The target is the tRNA threonylcarbamoyladenosine biosynthesis protein TsaE from Gammaproteobacteria.

Target sequence: MIEKQFFLADEAALLALAERLARLVDGTKGRYQAALTVYLLGELGAGKTTFSRGFIQALGHQGKVKSPTYTLVESYQLGAWQVHHFDLYRLADPEELEFMGIRDYLDSNTIILAEWPQRGAGVLPEPDLKIVIDYVDTSRSLTLGALTTRGRELLDKL

Starting minibinder sequence: SAKEVRIRQGMQLALFYVEYKKLKAAGKKEEIAALARQLERELAPNIEPKVRPRYDKLMRLMQ

Computed backbone of the complex, before any changes:
Amino acid sequence: MIEKQFFLADEAALLALAERLARLVDGTKGRYQAALTVYLLGELGAGKTTFSRGFIQALGHQGKVKSPTYTLVESYQLGAWQVHHFDLYRLADPEELEFMGIRDYLDSNTIILAEWPQRGAGVLPEPDLKIVIDYVDTSRSLTLGALTTRGRELLDKL
Amino acid sequence: SAKEVRIRQGMQLALFYVEYKKLKAAGKKEEIAALARQLERELAPNIEPKVRPRYDKLMRLMQ
């Protein structure tokens, strides 16, 4: 229910916000038994993958980050963190996630970044943070909502 | 590692499920039987214990 809104003039601003969130999340390593779940919402091209890339790279990934639209998930081991980047755009049936064994992705020191999370409704874990990226002319507006105590603690410091 | 195997095998099950759904909608029973045999060949020899219940469920659907 608690939200903050950010105006993002360009891609650099979006990446900087993602990095700042990543640093706050990194400071919580070892504190929680559950995975941190982040939903990314927005139209095609709004900046979901750019945000995901900034986040993953800020945690130490060196290299490209593409949305795993065809592979459903791409996983990264980044120090103490395991990050699972989901893109559910092509998901036709949430039962695909059940067969995949989504529970195997929900360990401590694990982060779920889910693009198009509505496609996995009923099967994806509930989010701690919900990110909505909207166009504002050639810029972006990012609304970050916190849905858990863990999410609120992160939002308060961002 | 065992987690890496579980994740890989889970992805295999998800892909087979998608193909099964397409074949079922098309009424292609022989192709479903062939798909089930392929899944068994690829997964059953080294199936991770936590994957087995989901594997068994998919095999039952394809029967």

Every structure here is predicted, and every binding outcome is inferred from those predictions rather than measured.

The first mutant carries the replacement M11R in helix 1 of the binder, and it outperforms the starting design in silico. The original methionine rests against target M100. Arginine keeps that contact and adds a hydrogen bond to the backbone of target T71, in a loop. Its long aliphatic stem and polar tip probably allow it to serve both purposes. This mutant becomes the baseline, the best design so far, on which the next is built and against which it is judged.

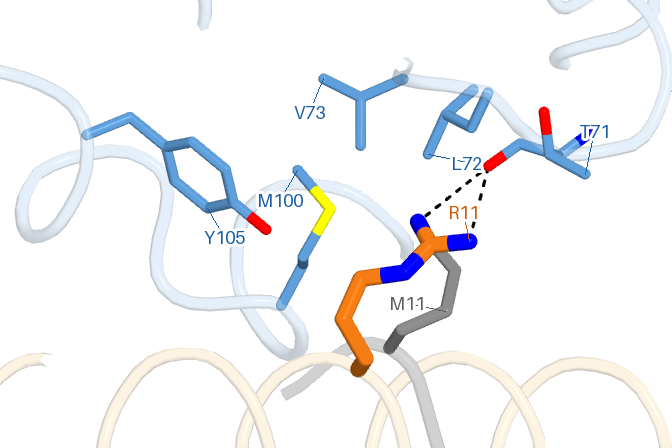
Binder replacement M11R, with the old side chain in gray, the new one in orange, and target T71, L72, V73, M100 and Y105 in blue. In every panel, a dashed line is a polar contact in that particular model; the text follows the consensus of the predictions, so the two can differ.

Combining R11M with A14M is computed to be favorable. Binder position 11 returns to methionine, giving up the hydrogen bond but still touching target M100. One turn along the helix, alanine reached only target M100, whereas M14 also reaches target L72 and E96. Nearby, binder K21 gains a salt bridge to target E96, and binder Y17 no longer rests against target D93. Because the reversion leaves A14M as the only difference from the starting design, the gain over that design belongs to it, probably because the longer side chain fills space that alanine left empty. This mutant is the new baseline.

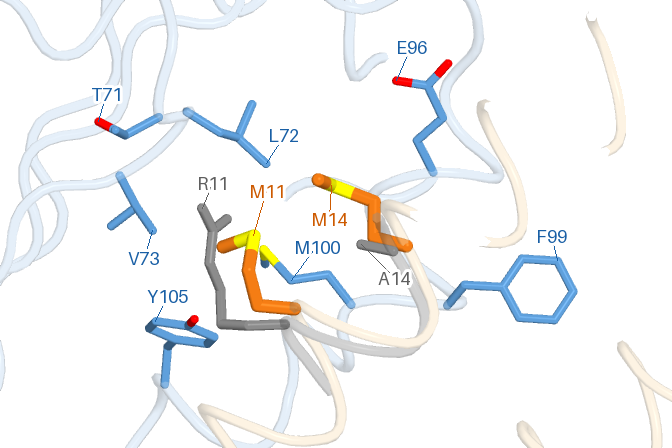
Binder replacements R11M and A14M beside target T71, L72, E96, F99 and M100.

R54Y, in helix 3, underperforms the baseline by a wide margin in silico. Binder R54 donates hydrogen bonds to the backbone of target F99 and M100, lies against F99 and G101, and forms a salt bridge with D104. Tyrosine preserves the packing and hydrogen bonds to target D104, but the backbone bonds and the charge pairing disappear. Binder R6 also loses its packing against target D104, while binder M11 picks up target V73. A single hydroxyl appears to be a poor substitute for a charged guanidinium group with several donors. The baseline keeps R54.

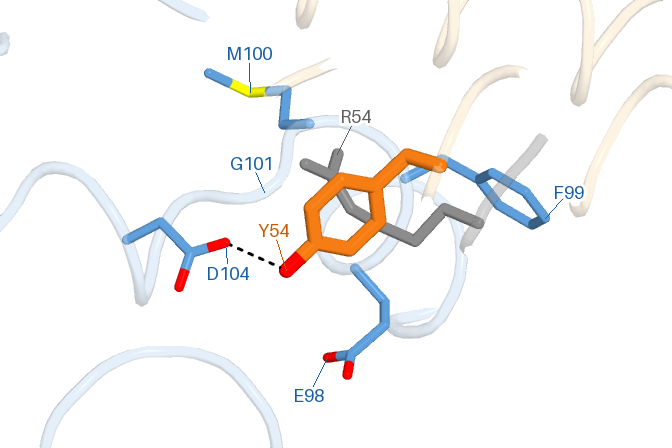
Binder replacement R54Y with target E98, F99, M100, G101 and D104.

The pair G10Q and R54H is computed to be strongly unfavorable. The mutant cannot be placed reliably on the target, so only the old contacts offer clues. Binder G10, in helix 1, just grazes target F99 and M100, and glutamine may crowd them. Histidine is shorter than arginine and mostly neutral, so it is unlikely to reproduce the bonds made by binder R54. Either replacement could be responsible, and neither is kept.

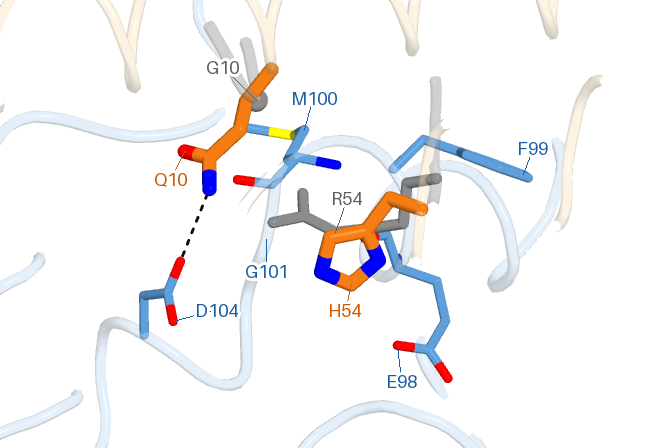
Binder replacements G10Q and R54H near target F99, M100, G101 and D104.

With M14K and K57M together, the design performs about as well as the baseline in silico. Lysine at binder position 14 touches target L72, E96 and M100 just as methionine did, presumably through its aliphatic stem. In helix 3, M57 stays against target F99 but cannot keep the salt bridge that K57 made with target E95. Binder Y17 regains its packing with target D93, while binder M11 loses target M100 and binder K21 loses its bridge to target E96. The two replacements may each matter little, or their effects may cancel. The baseline is unchanged.

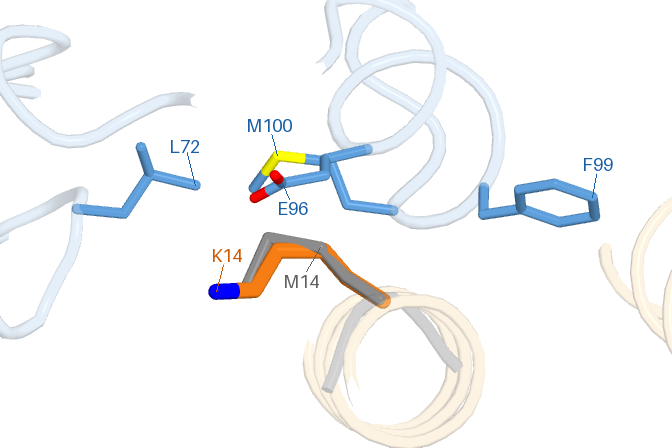
Binder replacement M14K among target L72, E96, F99 and M100.

A mutant bearing L13F and L61A greatly underperforms in silico. Both binder leucines, one in helix 1 and one in helix 3, lie against the ring of target F99. Phenylalanine at position 13 still meets that ring, but alanine at 61 makes no lasting contact with the target. The loss may come from uncovering part of F99, from forcing a bulkier neighbor against it, or from both. The leucines are retained.

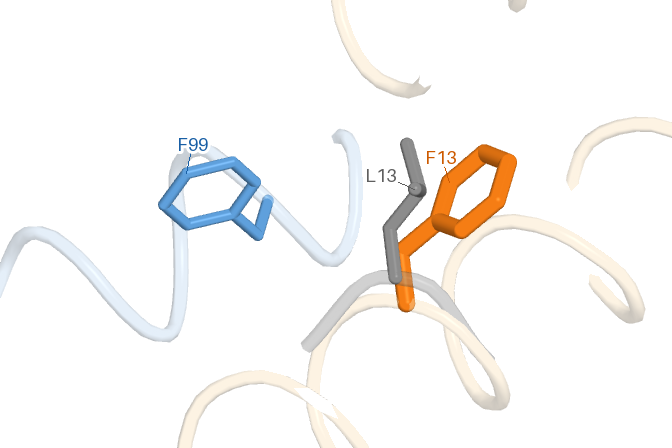
Binder replacement L13F next to target F99.

The single replacement L58E, in helix 3, is computed to be highly unfavorable. Binder L58 is another nonpolar neighbor of target F99, and with glutamate there the prediction yields no dependable arrangement of the complex. A likely reason is the cost of burying a carboxylate beside a phenyl ring, on a target surface that is already acidic. L58 stays.

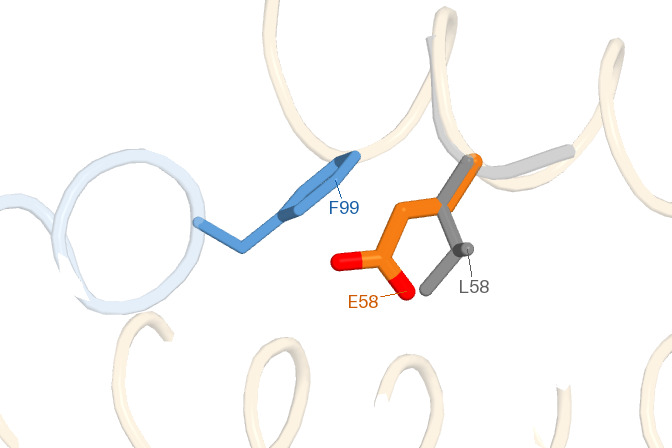
Binder replacement L58E beside target F99, with the mutant laid onto the baseline's pose.

In helix 1, Y17K underperforms severely in silico. The binder's tyrosine spreads across target E95, E96 and F99. Lysine still touches F99 and forms a salt bridge with E95, but it gives up the packing against the glutamates. In addition, binder K21 loses its bridge to target E96, and binder L61 loses contact with target F99. The broad ring seems to be worth more than a new charge pair, perhaps partly because it helps seat its neighbors. The replacement is discarded.

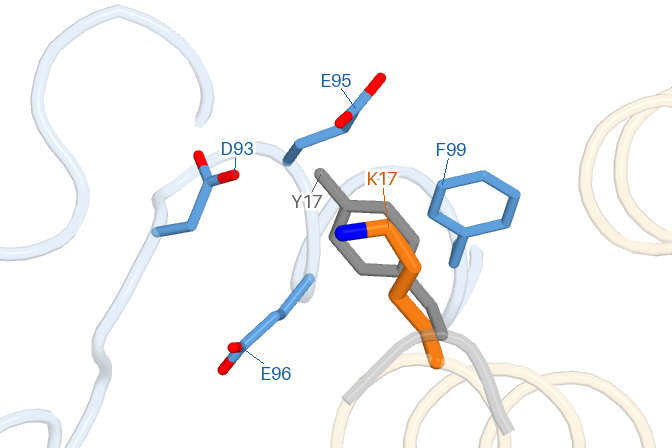
Binder replacement Y17K with target D93, E95, E96 and F99.

K21Y, a turn farther along the same helix, is computed to be unfavorable. Binder K21 forms salt bridges with target D93 and E96, whereas tyrosine merely leans against D93. This acidic patch appears to reward a positive charge more than an aromatic surface, and the baseline retains its lysine.

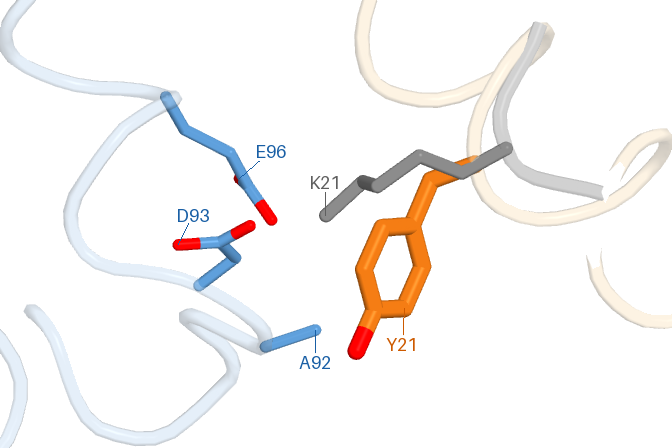
Binder replacement K21Y near target A92, D93 and E96.

The R54W mutant underperforms the baseline by a large margin in silico. Tryptophan lies against target E98, F99 and R103, but it makes neither arginine's backbone hydrogen bonds nor its salt bridge with target D104. Binder L61 also loses its contact with target F99. As with tyrosine, a large ring apparently cannot make up for the polar interactions of binder R54, which remains in place.

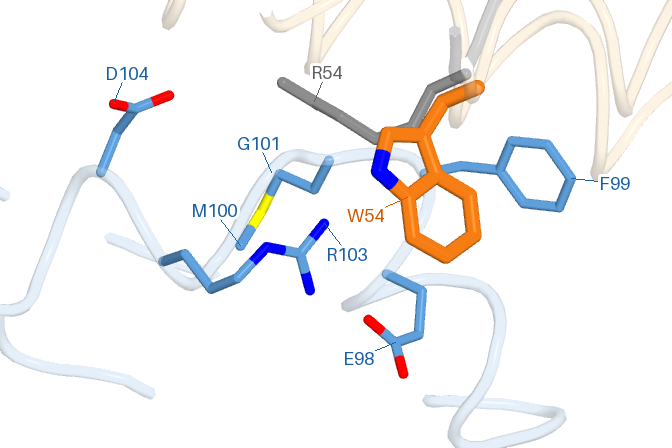
Binder replacement R54W with target E98, F99, M100, R103 and D104.

Together, K3V and L58A are computed to be unfavorable. Near the start of helix 1, binder K3 hydrogen bonds to target Q82 and pairs with target D107, while the short, uncharged valine has no persistent partner on the target. Alanine at binder position 58 still touches target F99, though it has less surface to offer than leucine. Lost polar contacts and thinner packing are both plausible causes, and this mutant cannot separate them. Neither replacement is carried forward.

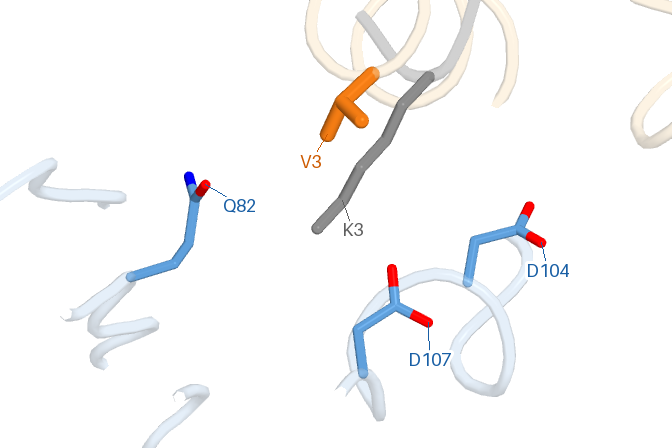
Binder replacement K3V near target Q82, D104 and D107.

The mutant with M11T and K21R underperforms in silico. Threonine at binder position 11 only brushes target M100 and Y105, where methionine sat against M100. Arginine at binder position 21 preserves the salt bridges with target D93 and E96, and both it and binder Y17 now lie against D93. The contacts point toward the shortened side chain at position 11, whose beta branching also suits a helix poorly, although neither replacement is tested alone. The baseline stands.

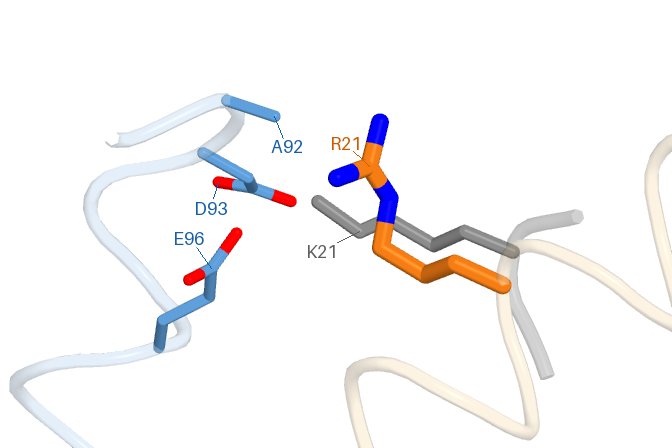
Binder replacement K21R beside target A92, D93 and E96.

Introducing K3R with I7R is computed to be favorable. Binder R3 keeps the salt bridge with target D107 and lies along D104 and D107, but it lacks lysine's hydrogen bond to target Q82. Binder R7 now bonds to Q82 instead. It also retains isoleucine's contact with target Y105, rests against target D104 and hydrogen bonds to that residue's backbone. Arginine probably suits position 7 because its stem maintains the packing while its tip reaches polar groups, though the gain belongs to the pair. Both replacements enter the baseline.

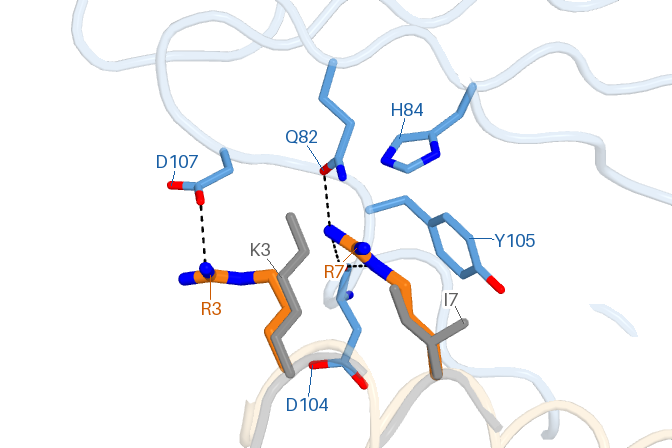
Binder replacements K3R and I7R with target Q82, H84, D104, Y105 and D107.

R3E combined with L13E underperforms drastically in silico. No trustworthy model of the complex emerges, so the explanation rests on the baseline's contacts. Glutamate at binder position 3 would face target D104 and D107, turning attraction into repulsion, and glutamate at 13 would put a charge where leucine meets target F99. Either could disrupt the interface, and both are dropped.

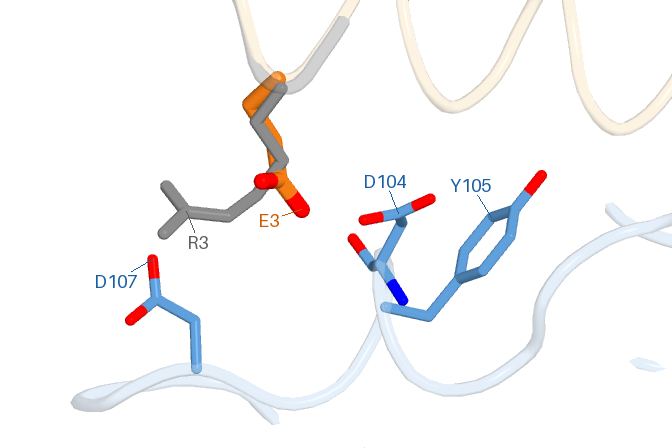
Binder replacement R3E near target D104, Y105 and D107, with the mutant superimposed on the baseline's pose.

On its own, R3L is computed to be roughly neutral. Leucine remains against target D104 but loses the packing and salt bridge with target D107. That bridge therefore seems dispensable, at least with binder R7 present, which suggests that I7R supplied much of the gain from the arginine pair. The baseline keeps R3.

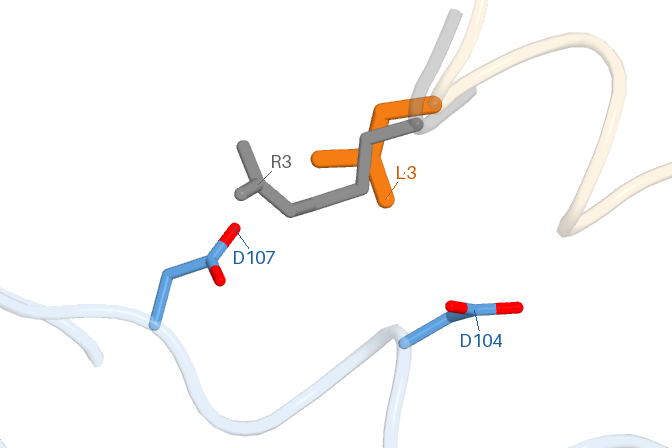
Binder replacement R3L beside target D104 and D107.

The combination of R7K and R54L is computed to be strongly unfavorable. The mutant's placement on the target is too uncertain for new contacts to be read. Leucine cannot supply the hydrogen bonds or salt bridge of binder R54, and lysine may not span target Q82 and the D104 backbone as binder R7 does. The other mutants at position 54 make R54L the likelier cause, although a cost from R7K cannot be excluded. Neither is adopted.

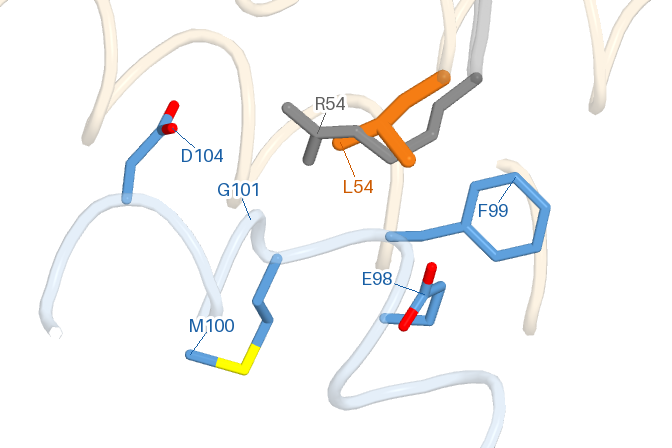
Binder replacement R54L with target E98, F99, M100, G101 and D104.

The best design overall differs from the start by K3R, I7R and A14M. It far outperforms the starting design in silico, and its interface is predicted with confidence.

Final sequence: SAREVRRRQGMQLMLFYVEYKKLKAAGKKEEIAALARQLERELAPNIEPKVRPRYDKLMRLMQ

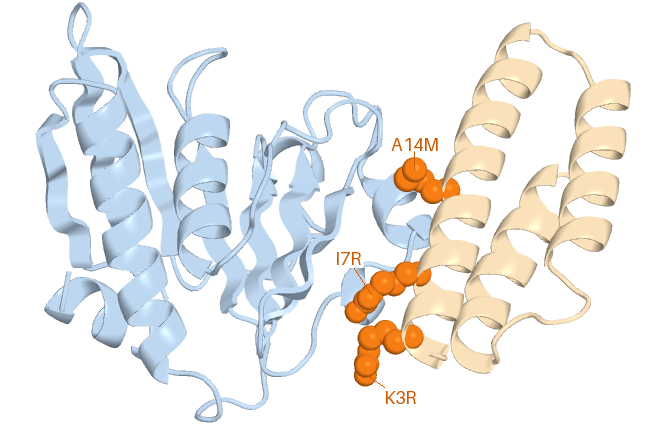
The whole final complex, with the target in pale blue, the binder in pale orange, and the side chains that differ from the start as orange spheres.

Against TsaE, the predictions favor a binder that covers target F99 and M100 with nonpolar surface and meets the surrounding acidic residues with positive charge. Binder L13, L58 and L61 gather around target F99, and the ring of binder Y17 extends that cover over target E95 and E96. Binder positions 11 and 14 appear to need long side chains, such as methionine, to lie against target M100 and, from position 14, to reach target L72 and E96.

Among the polar positions, the clearest predicted preference is for arginine at binder position 54, where it joins the backbone of target F99 and M100 to the side chain of D104. The models also favor arginine at binder position 7, facing target Q82, D104 and Y105, and a positive charge at 21, facing target D93 and E96. Binder position 3 is more forgiving, accepting leucine when R7 is present. The predictions argue against replacing binder R54, exchanging the ring at 17 for lysine, or placing an acidic side chain beside target F99. With less certainty, since the evidence comes from paired replacements, they also argue against shortening the binder's side chains at 11, 58 and 61.